Refining a helical minibinder against a bacterial nitrogen regulatory protein

The surface that this binder covered on a bacterial nitrogen regulatory protein centered on a helix near the target's C-terminus and the loops beside it, where hydrophobic side chains lay among charged ones. The binder was an 84-residue minibinder with three helices.

Target sequence: MAKRYISQAEAAKKLKVSEKVIQEMINSKTFETKMIGKTLKIDEDSLNEWLENLNESEEKMLALKRVTCHFEEYMRPENIFLDFEAENKYDAIRILSEKAKELKLVRDARWLYEVVVAREELISTAIGHGVALLHPRHLHPSKIKTPSILFGRSKNPVDFDAPDNQPVNLFFMLLLHNDKQHLFSLSYISKLIMNPEILEALTTATTPEEIHRCLTVLPEEKSK

Starting binder sequence: MSLDDLVQRLVKIIGRVTRLKRGSGGGDDDDDDVEEAVELLELLIAFLKRVINASEKNKKVMMKIFKDMLDRLEDFIDRVARRR

All structures and effects described here came from computer predictions, and none was measured. Each candidate was made by swapping residues in the best binder so far, the baseline, and was compared with it.

The first candidate, Ile52→Lys/Lys64→Met, was predicted to stick to the target about as tightly as before. Ile52 had rested on the target's Leu15 and Trp50, while Lys64 had hydrogen-bonded to the backbone of target Ser124 and lain against the adjoining loop. Both replacements only grazed the target. New contacts elsewhere, including a salt bridge from binder Glu42 to target Lys60, may have compensated. The starting design remained the baseline.

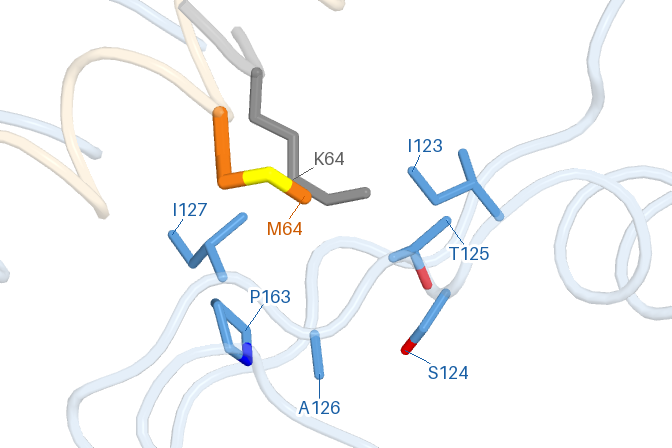
Lys64→Met beside target Ser124, Ala126 and Ile127, with the old side chain in gray, the new one in orange and target residues in blue. Dashes in these pictures mark polar contacts in a single prediction; some don't hold up in repeat predictions, and the text doesn't count them.

Bearing Leu43→Phe/Lys49→Glu, the binder was expected to bind far less strongly. Leu43 had sat on the target's Leu183 and Phe184, and Lys49 had lain along target Trp50 and Leu54, hydrogen-bonding to the Trp50 backbone. The model could no longer place the binder reliably, and the pair left open whether the added bulk or the reversed charge was responsible.

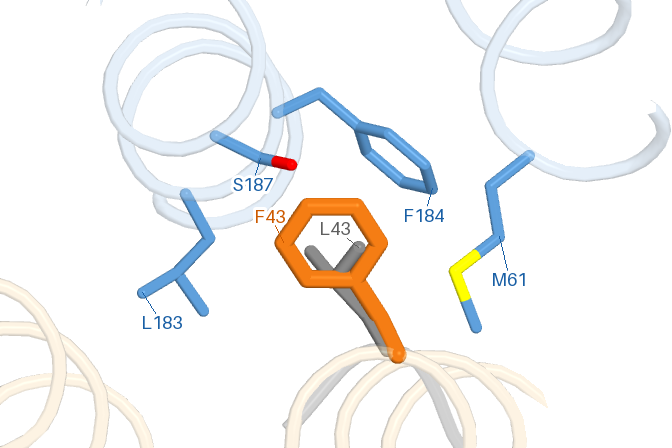
Leu43→Phe, laid onto the baseline's pose, near target Leu183, Phe184 and Ser187.

For Leu40→Phe/Ile45→Leu/Asn58→His/Ile65→Glu, predicted affinity fell steeply. No dependable arrangement emerged. The swaps disturbed Leu40's contact with the target's Leu183 and Phe184, Asn58's hydrogen bond to target His129, and Ile65's seat on target Ile127. Burying a glutamate beside an isoleucine is usually costly, though any of the four swaps could have contributed.

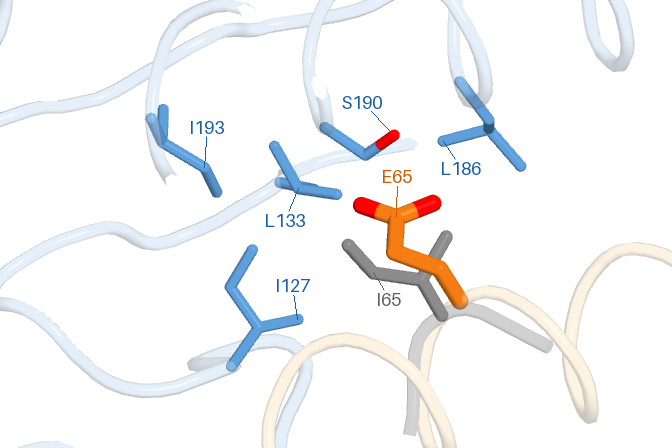
Ile65→Glu, overlaid on the baseline's pose, with target Ile127, Leu186 and Ser190.

Leu40→Ile made the modelled binder stick much less tightly. Leu40 had nestled against the target's Lys180, Leu183 and Phe184, whereas the isoleucine version found no convincing position. The two side chains have the same atoms, but isoleucine branches next to the backbone and suits helices less well, so shape probably mattered here as well as hydrophobicity.

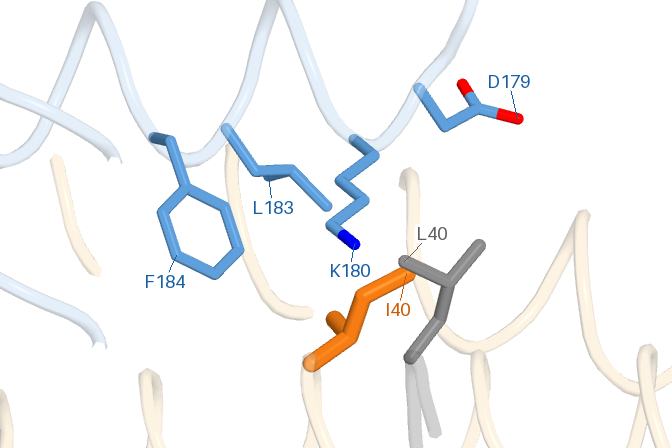
Leu40→Ile next to target Lys180, Leu183 and Phe184.

With Glu39→Ser/Arg50→Leu/Lys57→Arg/Lys64→His, computed binding was much weaker. Ser39 gave up the salt bridge to target Lys180. Leu50 still touched target Lys191 but lacked arginine's bonds to the target's Glu58 and Ser190. Arg57 left target His129, and His64 lost the backbone hydrogen bond to target Ser124. The binder shifted and its first helix lost contacts, plausibly because several polar links went at once.

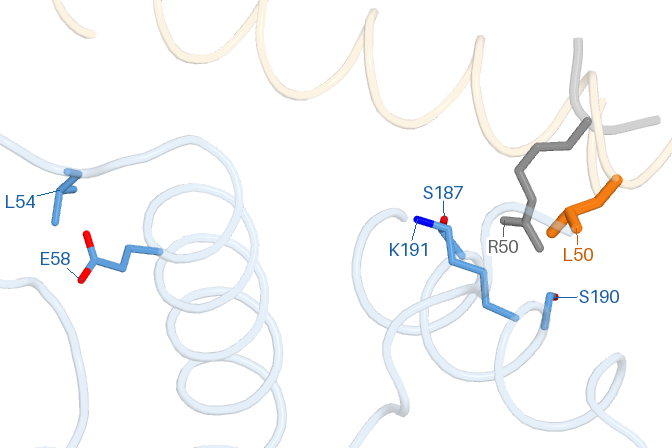
Arg50→Leu among target Glu58, Ser190 and Lys191.

Leu43→Trp brought a large decline in predicted affinity. Where leucine had fitted against the target's Leu183 and Phe184, tryptophan left the binder without a well-defined placement. Its double ring may have been too large for the space.

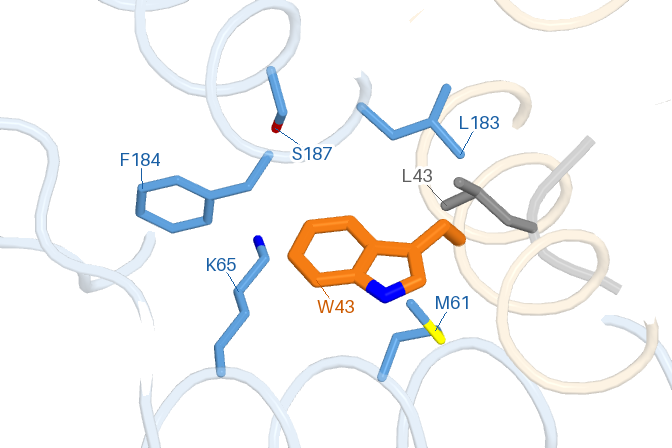
Leu43→Trp facing target Leu183, Phe184 and Ser187.

Lys49→Asn/Lys64→Tyr was predicted to loosen the binder's hold greatly. Each lysine had reached a stretch of target backbone, at Trp50 and Ser124 respectively, and the new complex was too uncertain to read. Neither short asparagine nor rigid tyrosine reproduces lysine's flexible, charged reach, but their effects could not be separated.

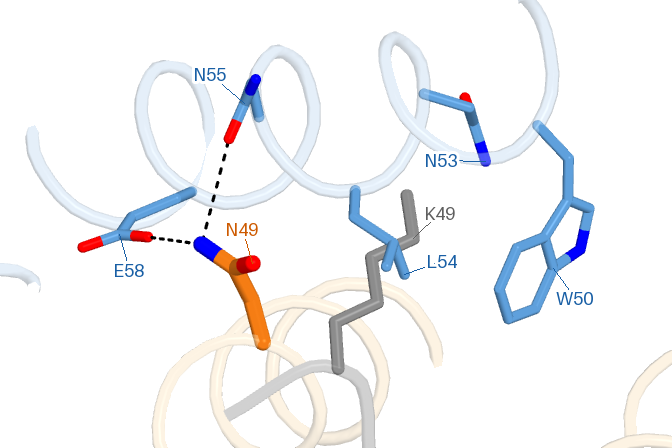
Lys49→Asn near target Trp50, Leu54 and Glu58.

Carrying Glu36→Tyr/Glu42→Trp/Lys64→Phe/Phe76→Arg, the binder was expected to bind far more weakly. The two glutamates had only brushed the target, Lys64 had bonded to its loop, and Phe76 had leaned on target Asp179. Three new aromatic rings may have crowded the interface, although the model offered no trustworthy complex in which to check.

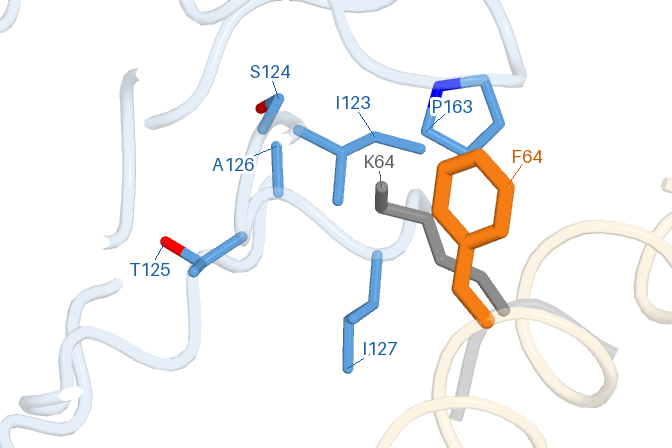
Lys64→Phe beside target Ile123, Ser124, Ile127 and Pro163.

Computed affinity for Ala46→Gly/Lys49→Trp/Asn58→Trp/Met69→Gln lay far below the baseline's. Again the binder had no settled position. Glycine tends to weaken a helix, the tryptophans replaced two hydrogen-bonding residues, and glutamine put a polar group where Met69 had met the target's Leu183 and Leu186. All were plausible liabilities.

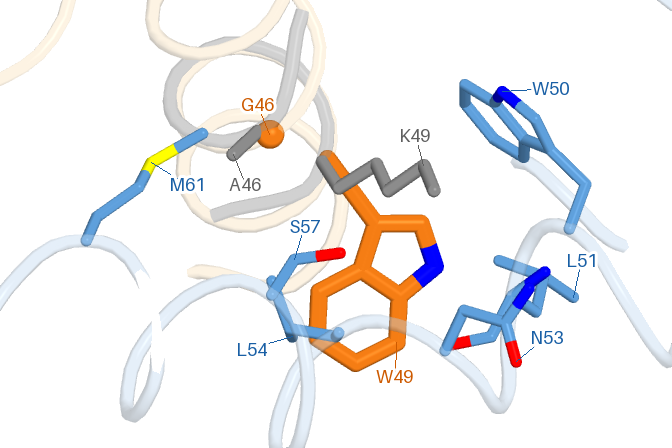
Lys49→Trp and Ala46→Gly, laid onto the baseline's pose, near target Trp50 and Leu54.

Put simply, Leu40→Val made the binder stick less tightly in the prediction. The shorter valine kept the target's Leu183 but lost Lys180 and Phe184, and the binder's first helix shed contacts too. Like isoleucine, valine branches at the backbone, which supported a preference for leucine's shape. Why valine suffered less than isoleucine was unclear.

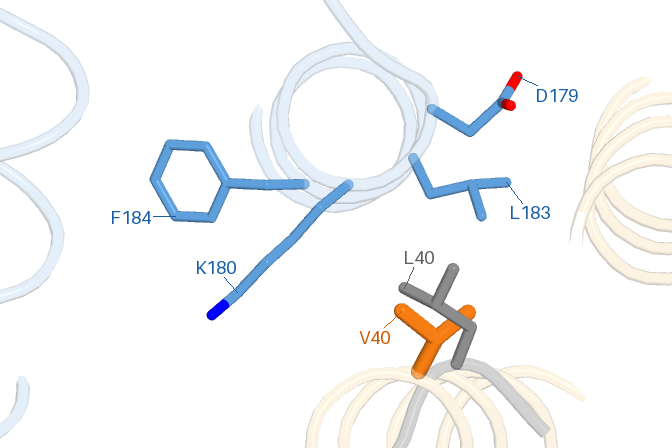
Leu40→Val with target Lys180, Leu183 and Phe184.

With Leu43→Asp, the modelled binder bound much less strongly. A short, charged side chain replaced the one covering the target's Leu183 and Phe184, and no credible complex formed. Aspartate would have had to give up water without gaining a partner on those greasy residues, a likely source of the loss.

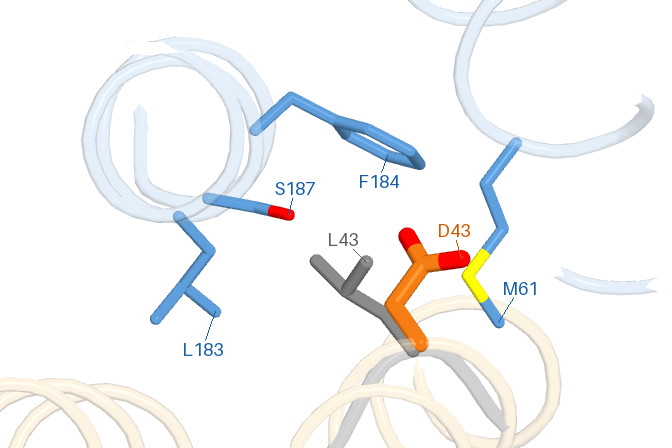
Leu43→Asp, overlaid on the baseline's pose, by target Leu183 and Phe184.

Leu43→Phe/Phe47→Met/Lys67→Tyr/Asp68→Met improved predicted affinity and became the new baseline. Phe43 kept the target's Leu183 and Phe184 and added Ser187, which Met47 now only skimmed. Tyr67 reached target Ile123. Met68 traded aspartate's salt bridge with target Arg119 for contacts with the target's Thr125, Ile127, Leu133, His135 and Leu186. Filling that largely hydrophobic hollow could explain the gain, but no swap was tested alone. Phenylalanine at 43, part of an earlier setback, was evidently acceptable in this company.

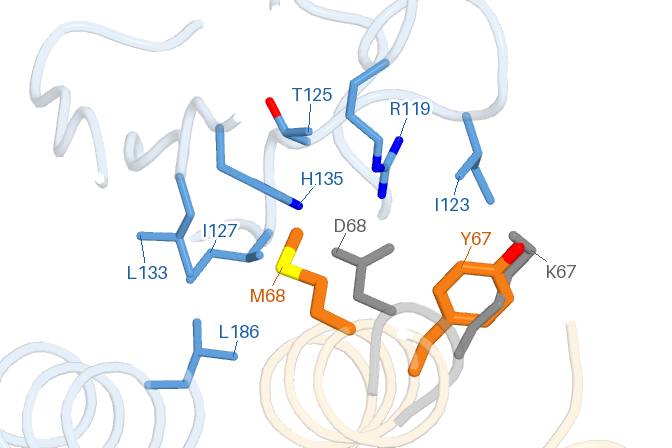
Asp68→Met and Lys67→Tyr with target Arg119, Ile123, Ile127, Leu133 and Leu186.

On this baseline, Lys49→Glu made the binder stick far less tightly, according to the model. Neither residue had a persistent target contact, so the contacts did not explain the drop. Repulsion from the nearby target Glu58 was one possibility. The result also suggested that this swap had hurt its earlier pairing with Leu43→Phe.

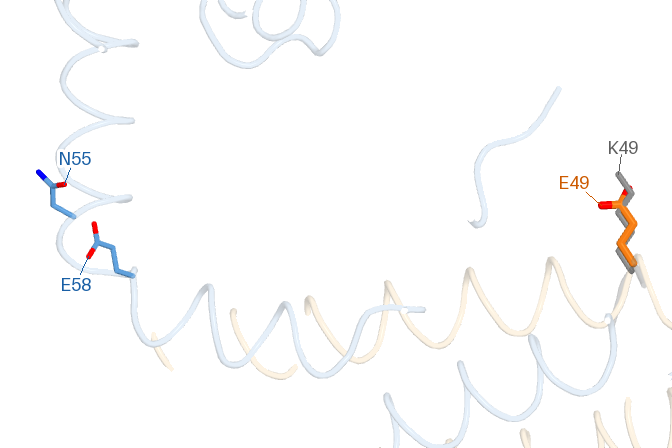
Lys49→Glu near target Asn55 and Glu58.

Bearing Val7→Leu/Arg50→Lys, the binder was predicted to bind less strongly. Leu7 gained contact with the target's Val17 and Val21. Arg50 had lightly touched target Ser187 and Lys191, whereas Lys50 put its positive charge close to that of Lys191. Repulsion may have outweighed the new packing, though the swaps were not separated.

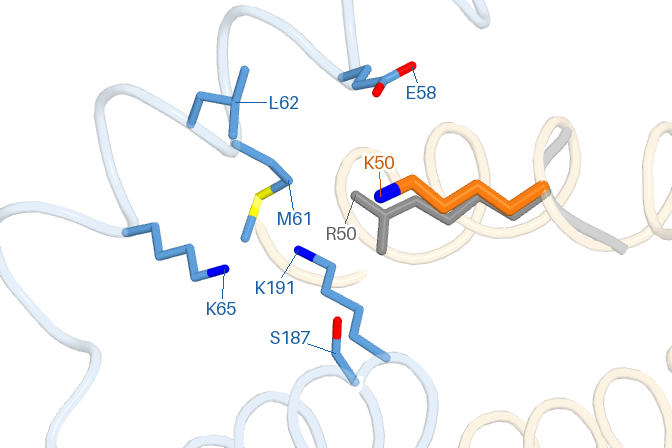
Arg50→Lys near target Glu58, Ser187 and Lys191.

Met69→Leu caused a large fall in computed affinity. Methionine had lain against the target's Leu183 and Leu186, and with leucine the binder's placement became uncertain. Both are hydrophobic, so the slender, flexible methionine probably fitted where a branched chain could not.

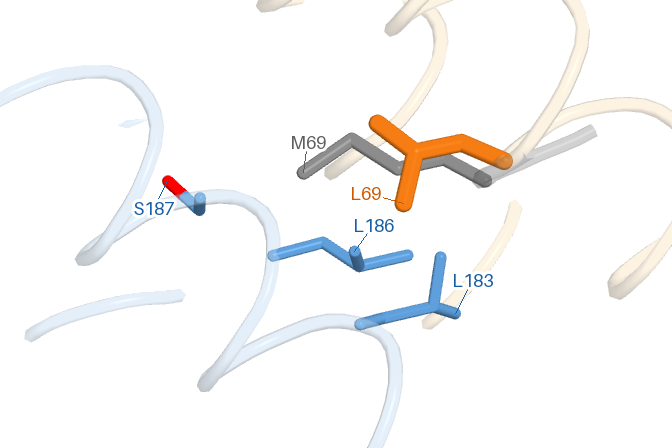
Met69→Leu beside target Leu183, Leu186 and Ser187.

Lys57→Gly made the binder stick more tightly in the model, and it was carried into the baseline. Both residues made only glancing contact with target His129, and binder Tyr67 lost its contact with target Ile123. Nothing in these contacts accounted for the improvement.

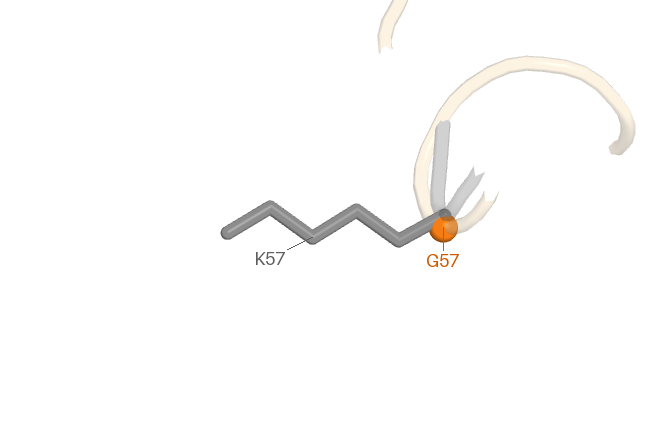
Lys57→Gly, with no target residue close enough to be drawn.

With Glu39→Phe/Arg72→Gln, the binder was expected to bind more strongly, and both swaps were kept. Phe39 exchanged a salt bridge with target Lys180 for packing against the target's Lys16, Arg66 and Phe184. Arg72 had paired with target Asp179 but also sat near the like-charged target Arg137. Neutral Gln72 avoided that repulsion and hydrogen-bonded to the target's Asp179 and His182. Binder Glu36 also gained a salt bridge to target Lys16. Either swap, or both, could have supplied the benefit.

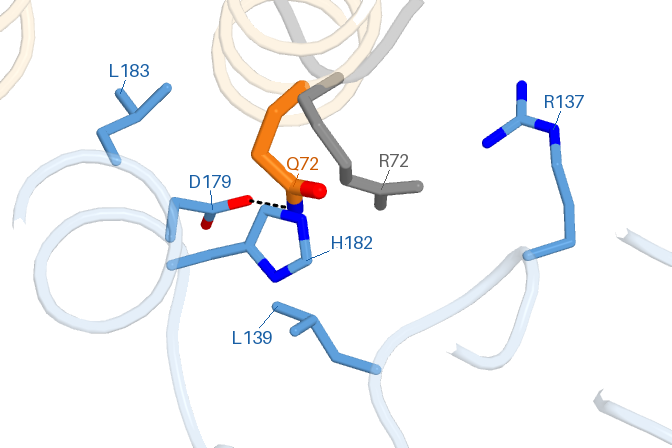
Arg72→Gln among target Arg137, Asp179, His182 and Leu183.

For Gln8→Arg/Asp71→Glu, predicted affinity was essentially level with the baseline, which stayed in place. Position 8 made no lasting target contact with either residue. The longer Glu71 reached target Arg119 to form a salt bridge, but such pairs often add little when water competes for both charges.

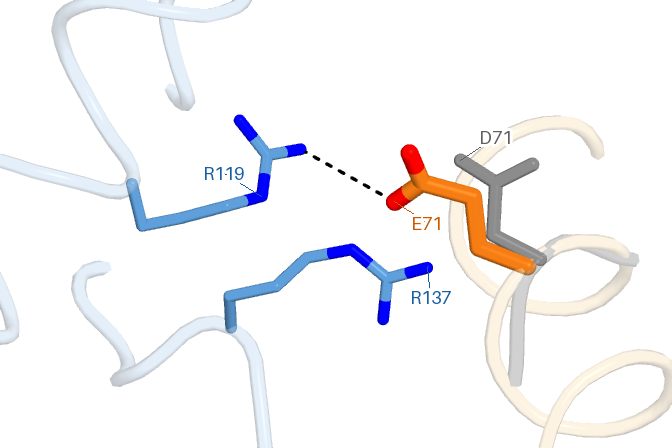
Asp71→Glu with target Arg119 and Arg137.

The best design overall therefore carried Glu39→Phe/Leu43→Phe/Phe47→Met/Lys57→Gly/Lys67→Tyr/Asp68→Met/Arg72→Gln. It was predicted to bind far better than the starting design, with a confidently modelled interface.

Final binder sequence: MSLDDLVQRLVKIIGRVTRLKRGSGGGDDDDDDVEEAVFLLEFLIAMLKRVINASEGNKKVMMKIFYMMLDQLEDFIDRVARRR

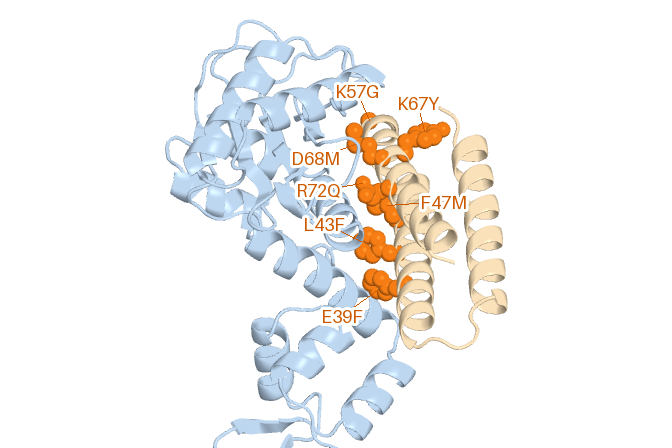
The whole final complex, with the target in pale blue, the binder in pale orange and side chains that differ from the start as orange spheres.

The predictions favored a closely fitted hydrophobic core on the binder's second and third helices. Binder Phe39, Leu40, Phe43, Leu44 and Met69 together covered the target's Leu183, Phe184 and Leu186. Position 40 did best with leucine and position 69 with methionine, while 43 accepted leucine or, alongside other swaps, phenylalanine. Binder Val61, Ile65 and Met68 supplied nonpolar side chains around target Ile127, and Met62 met target Met194.

Around that core, the favored design had polar partners suited to each site. Binder Arg50 bonded to the target's Ser187 and Ser190, Asn58 to target His129, Lys64 to the target's loop backbone, and neutral Gln72 to the target's Asp179 and His182. Binder Glu36, Asp75 and Arg79 formed salt bridges with target Lys16, Arg137 and Asp179, respectively.

The clearest things to avoid, by these predictions, were isoleucine or valine at binder position 40, tryptophan or aspartate at 43, glutamate at 49 and leucine at 69. The modelled target favored hydrophobic side chains of just the right shape at the center, ringed by compatible charges and hydrogen bonds.